# Shaping a minibinder against an HTH hxlR-type protein

An asparagine follows a proline on one helix of the target, an HTH hxlR-type domain-containing protein, presenting an amide that can both donate and accept hydrogen bonds. The surrounding site is rich in arginine.

Target sequence: MTDEKEISGTCPVDRGLTRVGDRWSMLILRDVERGLTRYEQLRTSLGIAPNILSRRLAALAEAGLVEKRRYSQRPPRDEYLLTDAGRDFLPILMAIGAWGRKYNGAGALSRHLDIETGEVVRPVVVDANNGAPIGTRPLRLEYPD

The starting minibinder, 64 residues long: MTEDEVDKEINELAMKVLAELSEENKEQFLEEFNEKVFELVKSSLEEFKDKMMKFILDFWEEYR

Computed backbone of the complex, before any changes:
């Protein structure tokens, strides 16, 4: 194994970034969740070069975050659907957006609204044990062994 | 060559060909382009470059 694989072996953040470690991969997941499931929709929405889009879709499929599904045989046409793992990344994307709004929020920005209440969603990352926002309780990092 | 340099060369050629195609043929090109990338995702960088360039030029020859 290489030294880079040894470095990523114990860091859970690095393991996550192995699957979704670039801007385009994250924005593709966002757009697929929004219902832009076809190559041309994604290309137009993102303004992304064709080969970059294709490589990122292939990487996301290989990582198990999207699945490619044929919806037409003649002509052959595919769509991209989120897997369970891909859907599980969406709260992380919302947290990234909350951080981006806080520290780079000038201008008009999109927002999520709760369909039932109409309220703007305010994403927060919490410790599931006690509901406390991460960053409000003292923490230490423990290494394996 | 790096992956970024290979991708830049492929994209430049693809965009030149796209500019010359009808709208129907653009859609077909992009779908086949994407399918070719999926086919080649595990190949070496050199093989990926060579086969992607060949695909683009073959498509252009067919539809020029």

All structures and binding outcomes here are predictions from a modeled interface, not measurements. Each trial edits the binder's best version so far, called the parent.

## Trial 1: N34E

Binder N34, on helix 2, rests against target Y39 and hydrogen-bonds to S54 and Y80. The prediction is that N34E weakens binding. The variant has no reliable pose, but a longer side chain that cannot donate hydrogen bonds probably suits these two hydroxyls less well.

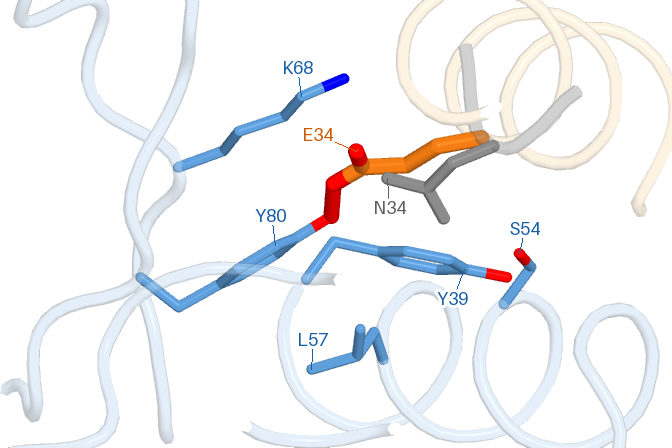
N34E beside target Y39, S54 and Y80, with the old side chain gray, the new one orange and target residues blue. Each close-up shows one of several predicted models, with close polar atoms joined by dashes; a bond that most other predictions lack is treated as absent in the text.

## Trial 2: V37F

Binder V37, on helix 2, lies against target S54 and R55. Engineered into the parent, V37F is predicted to loosen binding greatly. No dependable pose emerges; the ring is presumably too large for a spot so close to the target helix.

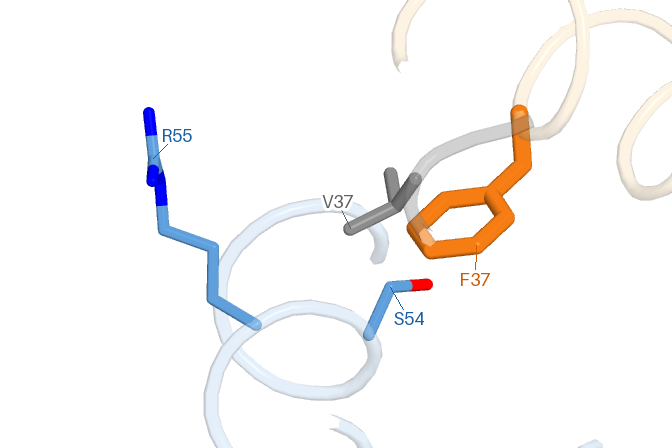
V37F laid onto the parent's pose, with target S54 and R55.

## Trial 3: N11D

Binder N11, on helix 1, only grazes target A49, P50 and N51. The N11D variant is expected to gain a great deal of affinity, and it becomes the parent.

D11 settles against target A49 and N51 and hydrogen-bonds to the backbone of N51 and I52. Binder I10 and F48 also gain contact with N51, and binder E31 forms a salt bridge with target R77. The carboxylate likely caps the start of the target helix, where free backbone NH groups welcome negative charge.

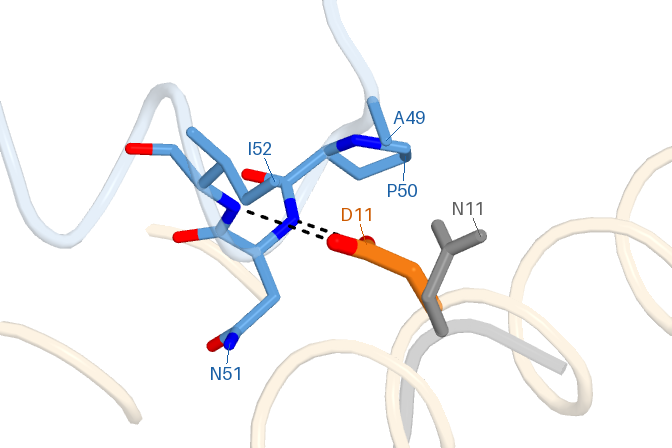
N11D with target A49, P50, N51 and I52.

## Trial 4: K42S

Binder K42, in a loop, forms a salt bridge with target E62. The expectation is that K42S leaves binding about the same, and the parent keeps lysine. Serine makes no lasting target contact, and the bridge from binder E31 to target R77 also disappears. These ion pairs may add little because water competes for them.

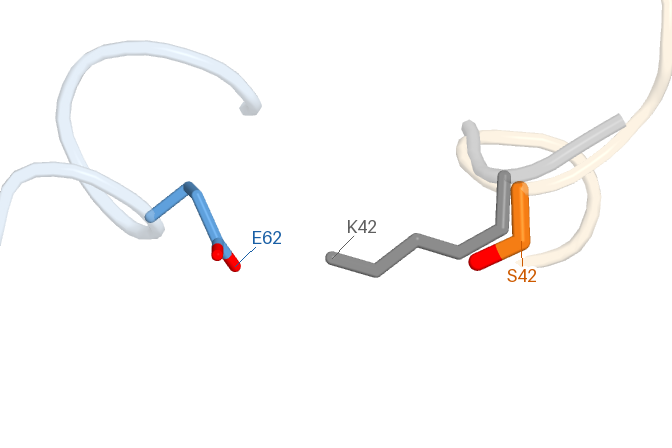
K42S with target E62.

## Trial 5: D11Y

Binder D11 touches target A49 and N51 and bonds to the backbone of N51 and I52. Built into the parent, D11Y sharply loosens predicted binding. The variant cannot be placed with confidence. Tyrosine probably both removes the charged cap and crowds the end of the target helix.

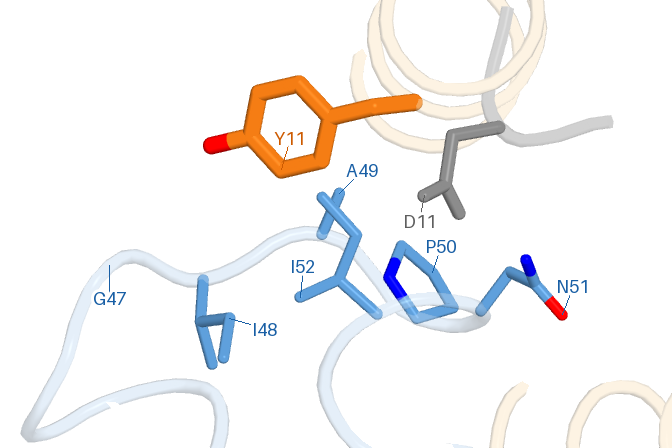
D11Y laid onto the parent's pose, with target G47 through I52.

## Trial 6: E31Q

Binder E31, on helix 2, leans on target R77 and forms a salt bridge with it, but also sits near the negative D78. The E31Q variant is predicted to gain affinity and is carried forward.

Q31 touches target P76 and hydrogen-bonds to D78. Turning a repulsion into a hydrogen bond apparently outweighs the lost bridge and the losses nearby: binder E27 and L30 stop packing against target R77 and R43, respectively, and binder E35 no longer pairs with target K68.

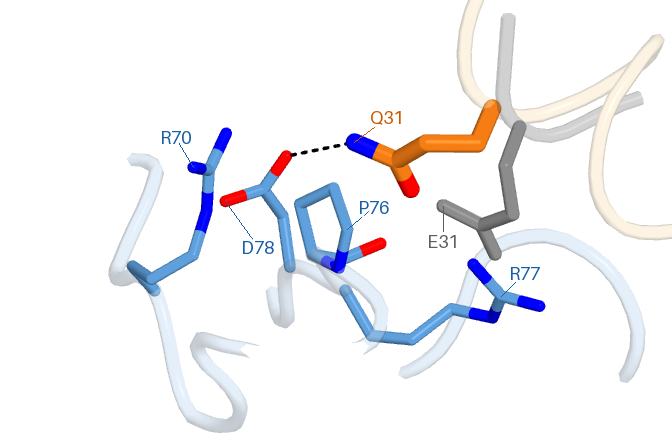
E31Q with target R70, P76, R77 and D78.

## Trial 7: E35W

Binder E35, on helix 2, pairs with target R70 and also lies near D78. Modeling suggests that E35W weakens binding. Tryptophan takes over the P76 contact and D78 hydrogen bond from binder Q31, while binder L30 regains target R43. The edit seems to give up a salt bridge for contacts the parent already has.

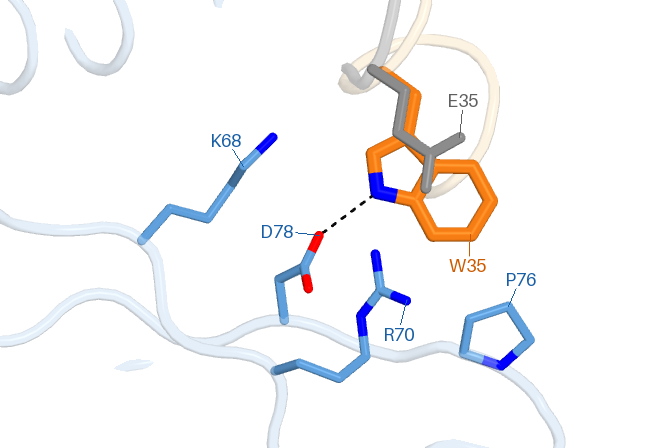
E35W with target K68, R70, P76 and D78.

## Trial 8: F48N

Binder F48, on helix 3, rests against target N51 and R55. Introduced into the parent, F48N is predicted to loosen binding severely. No trustworthy pose results. A small amide probably cannot replace the broad surface that the ring offers these side chains.

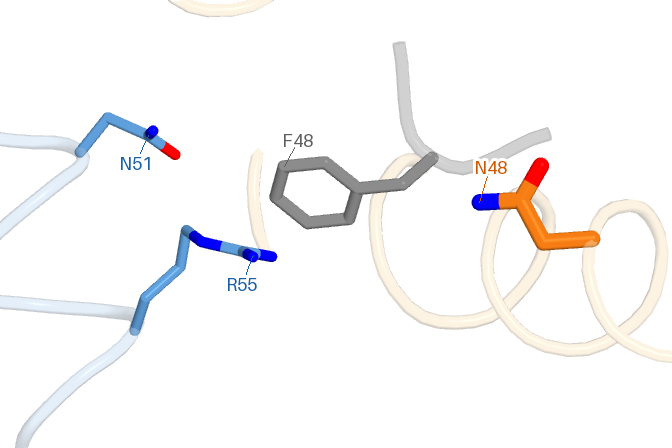
F48N laid onto the parent's pose, with target N51 and R55.

## Trial 9: D11Q

Glutamine replaces binder D11, the aspartate bonded to the backbone of target N51 and I52. The D11Q variant is expected to lose much of its affinity. Its placement is uncertain. Glutamine can hydrogen-bond, but it is longer and neutral; together with asparagine and tyrosine, it suggests that this position needs a short, charged acceptor.

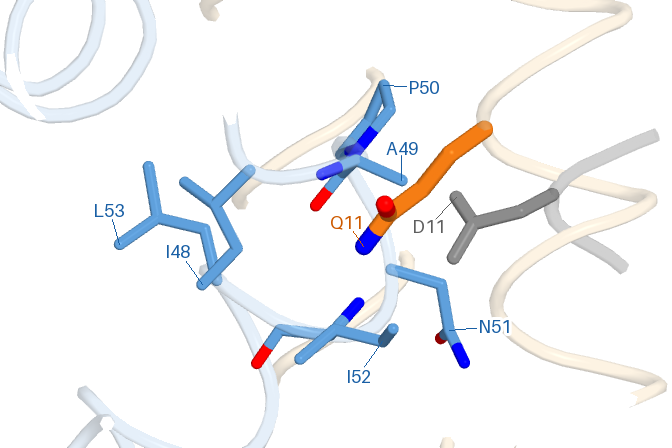
D11Q laid onto the parent's pose, with target I48 through L53.

## Trial 10: D7L

Binder D7, on helix 1, hydrogen-bonds to target N51, touches I52 and forms a salt bridge with R55. The prediction is that D7L weakens binding.

Leucine merely rests against R55. Binder E3 loses its packing there, and binder D11 loses its bond to the I52 backbone. Binder Q28 gains a hydrogen bond to target R77 and binder L30 meets target R43, but these apparently cannot repay the damage to helix 1's polar network.

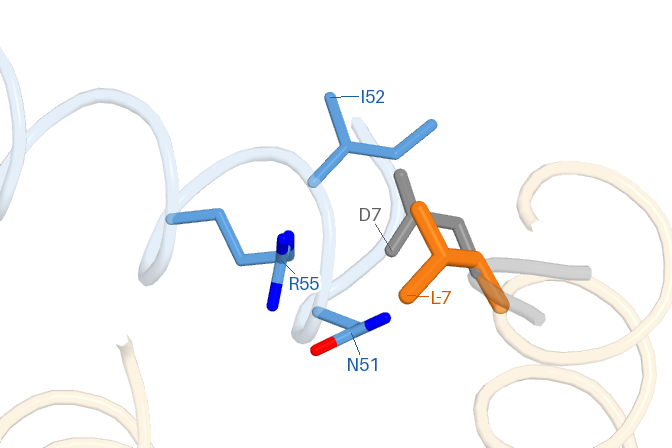
D7L with target N51, I52 and R55.

## Trial 11: M15F

Binder M15, on helix 1, sits against target P50. Engineered into the parent, M15F greatly loosens modeled binding. There is no reliable pose to inspect. Both residues are hydrophobic, so shape is the likely issue: methionine can bend around the proline where a rigid ring cannot.

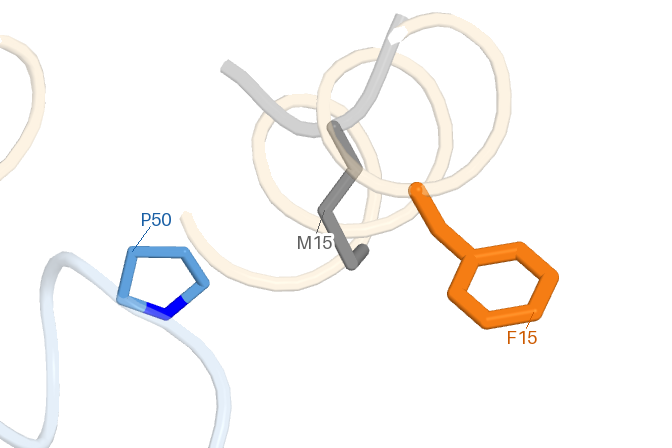
M15F laid onto the parent's pose, with target P50.

## Trial 12: V37E

This edit puts a charge at binder V37, which contacts target S54 and R55. The V37E variant is predicted to lose affinity heavily, and its pose is unresolved. Despite the nearby arginine, burying a carboxylate is probably costly. As with phenylalanine, the result points to a space suited to a small nonpolar group.

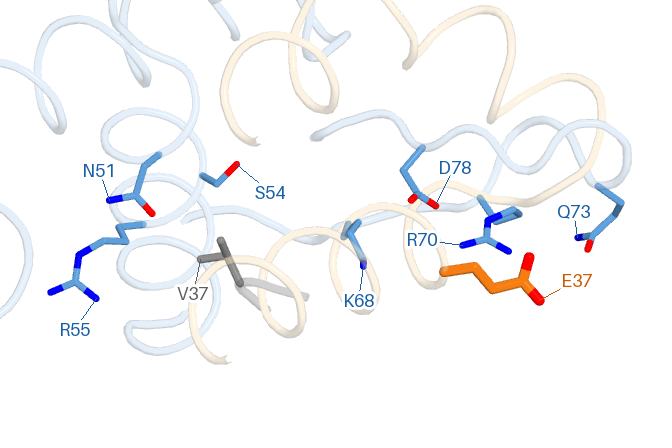
V37E laid onto the parent's pose, with target residues including N51, S54 and R55.

## Trial 13: E3I

Binder E3, early in helix 1, lies along target R55 and forms a salt bridge with it. The expectation is that E3I greatly weakens binding. No convincing pose is found. Isoleucine cannot balance the arginine's charge, so this ion pair may matter much more than the one at binder K42.

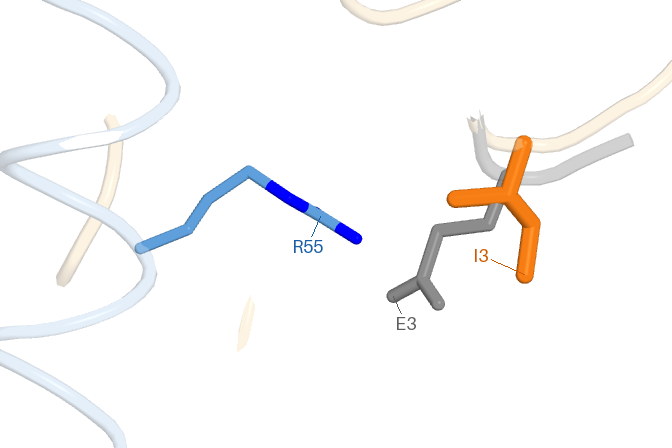
E3I with target R55.

## Trial 14: L30I

Binder L30, on helix 2, touches target Y39 and P50. Placed in the parent, L30I loosens predicted binding. Isoleucine keeps Y39 but loses P50, probably because branching nearer the backbone keeps it from spanning both.

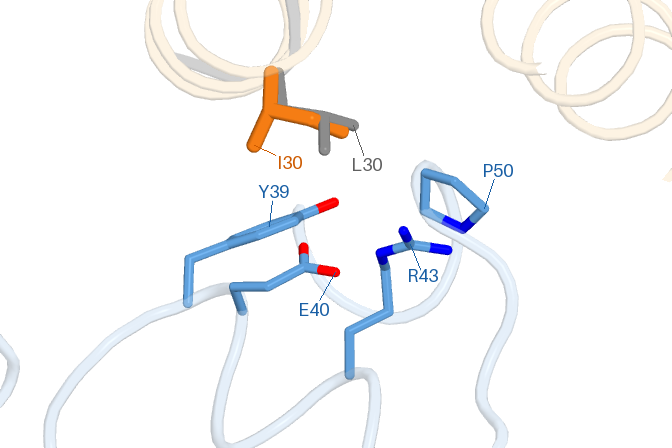
L30I with target Y39, E40, R43 and P50.

## Trial 15: F38R

Binder F38, on helix 2, nestles among target L57, A58, K68 and Y80. The F38R variant is expected to lose affinity. Arginine gives up that packing and brings a positive charge near K68, although binder L30 regains target R43. Lost hydrophobic contact and added repulsion probably both contribute.

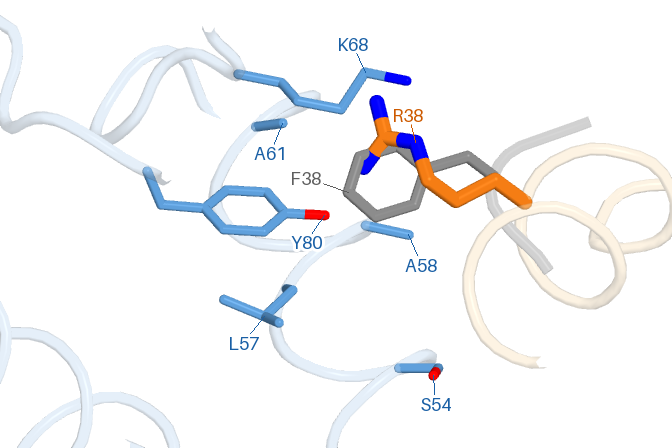
F38R with target residues including L57, A58, K68 and Y80.

## Trial 16: E35L

Leucine replaces binder E35, which pairs with target R70 close to D78. Modeling suggests that E35L weakens binding severely. As with tryptophan, losing the salt bridge may cost more than easing the repulsion saves. Without a dependable pose, contacts cannot explain why leucine fares worse.

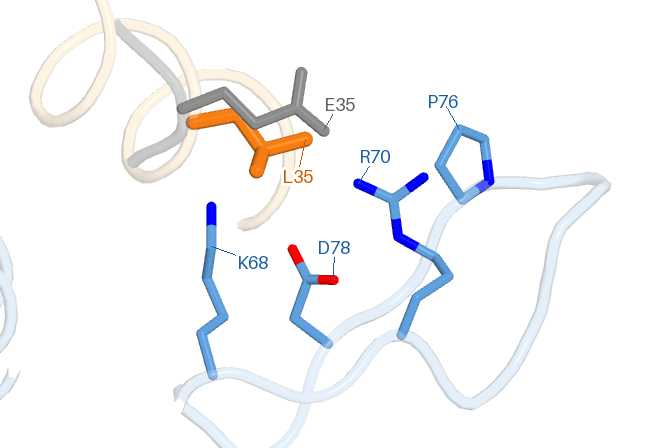
E35L with target K68, R70, P76 and D78.

## Trial 17: F48Y

This edit adds a hydroxyl to binder F48, the ring against target N51 and R55. Built into the parent, F48Y is predicted to tighten binding, and it is kept. Y48 still rests on R55 and now hydrogen-bonds to N51. It likely succeeds by adding a polar bond while preserving the aromatic surface that asparagine lacks.

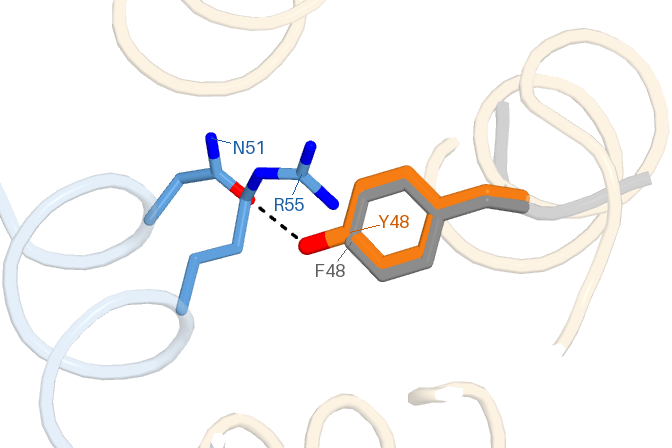
F48Y with target N51 and R55.

## Trial 18: Q28E

Binder Q28, on helix 2, just brushes target R77. The Q28E variant is expected to keep roughly the parent's affinity and is not adopted. E28 forms a salt bridge with R77, but the gain may be small because binder E27 already pairs with that arginine.

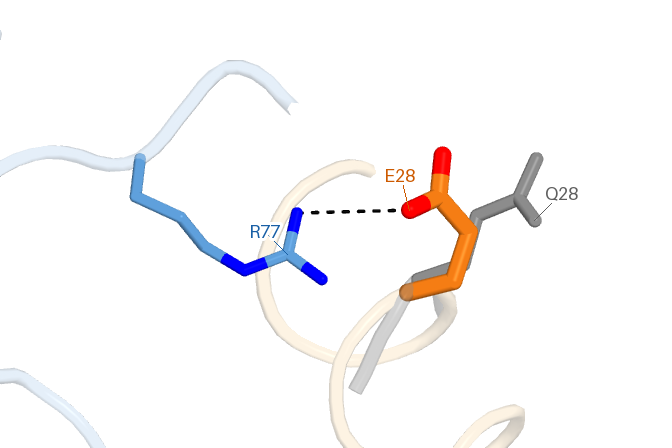
Q28E with target R77.

## What this target wants from a binder

The best design carries N11D, E31Q and F48Y. It has a confidently modeled interface and is predicted to bind far better than the start.

Final sequence: MTEDEVDKEIDELAMKVLAELSEENKEQFLQEFNEKVFELVKSSLEEYKDKMMKFILDFWEEYR

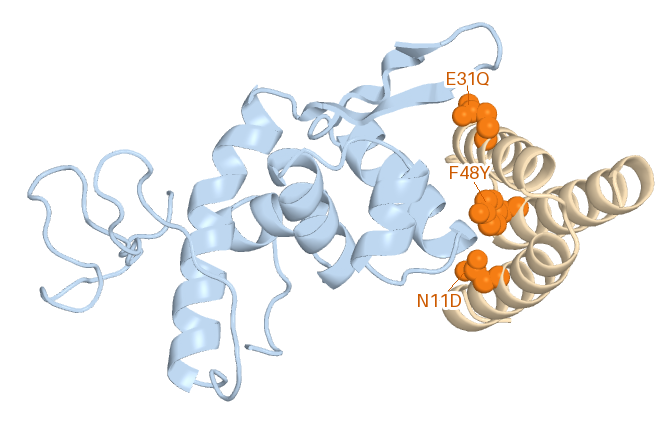
The final complex, with the target pale blue, the binder pale orange and side chains that differ from the start as orange spheres.

The predictions favor a binder organized around the target helix bearing P50, N51 and R55. Aspartate at binder position 11 gives the largest gain, apparently by capping that helix. Acidic residues at 3 and 7 pair with target R55, and an aromatic ring at 48, preferably tyrosine, covers R55 while bonding to N51.

Nonpolar positions on the binder favor specific shapes: flexible methionine at 15, leucine at 30, small valine at 37 and phenylalanine at 38. Among helix 2's polar positions, the predictions prefer neutral amides at 31 and 34, facing target D78 and the S54 and Y80 hydroxyls respectively, and glutamate at 35, facing target R70.

The predictions argue against rings at binder positions 15 and 37, acid at 34 or 37, positive charge at 38, and hydrophobic replacements for the acids at 3, 7 and 35. Salt bridges from 28 and 42 make little predicted difference, so an ion pair's worth appears to depend on where it sits.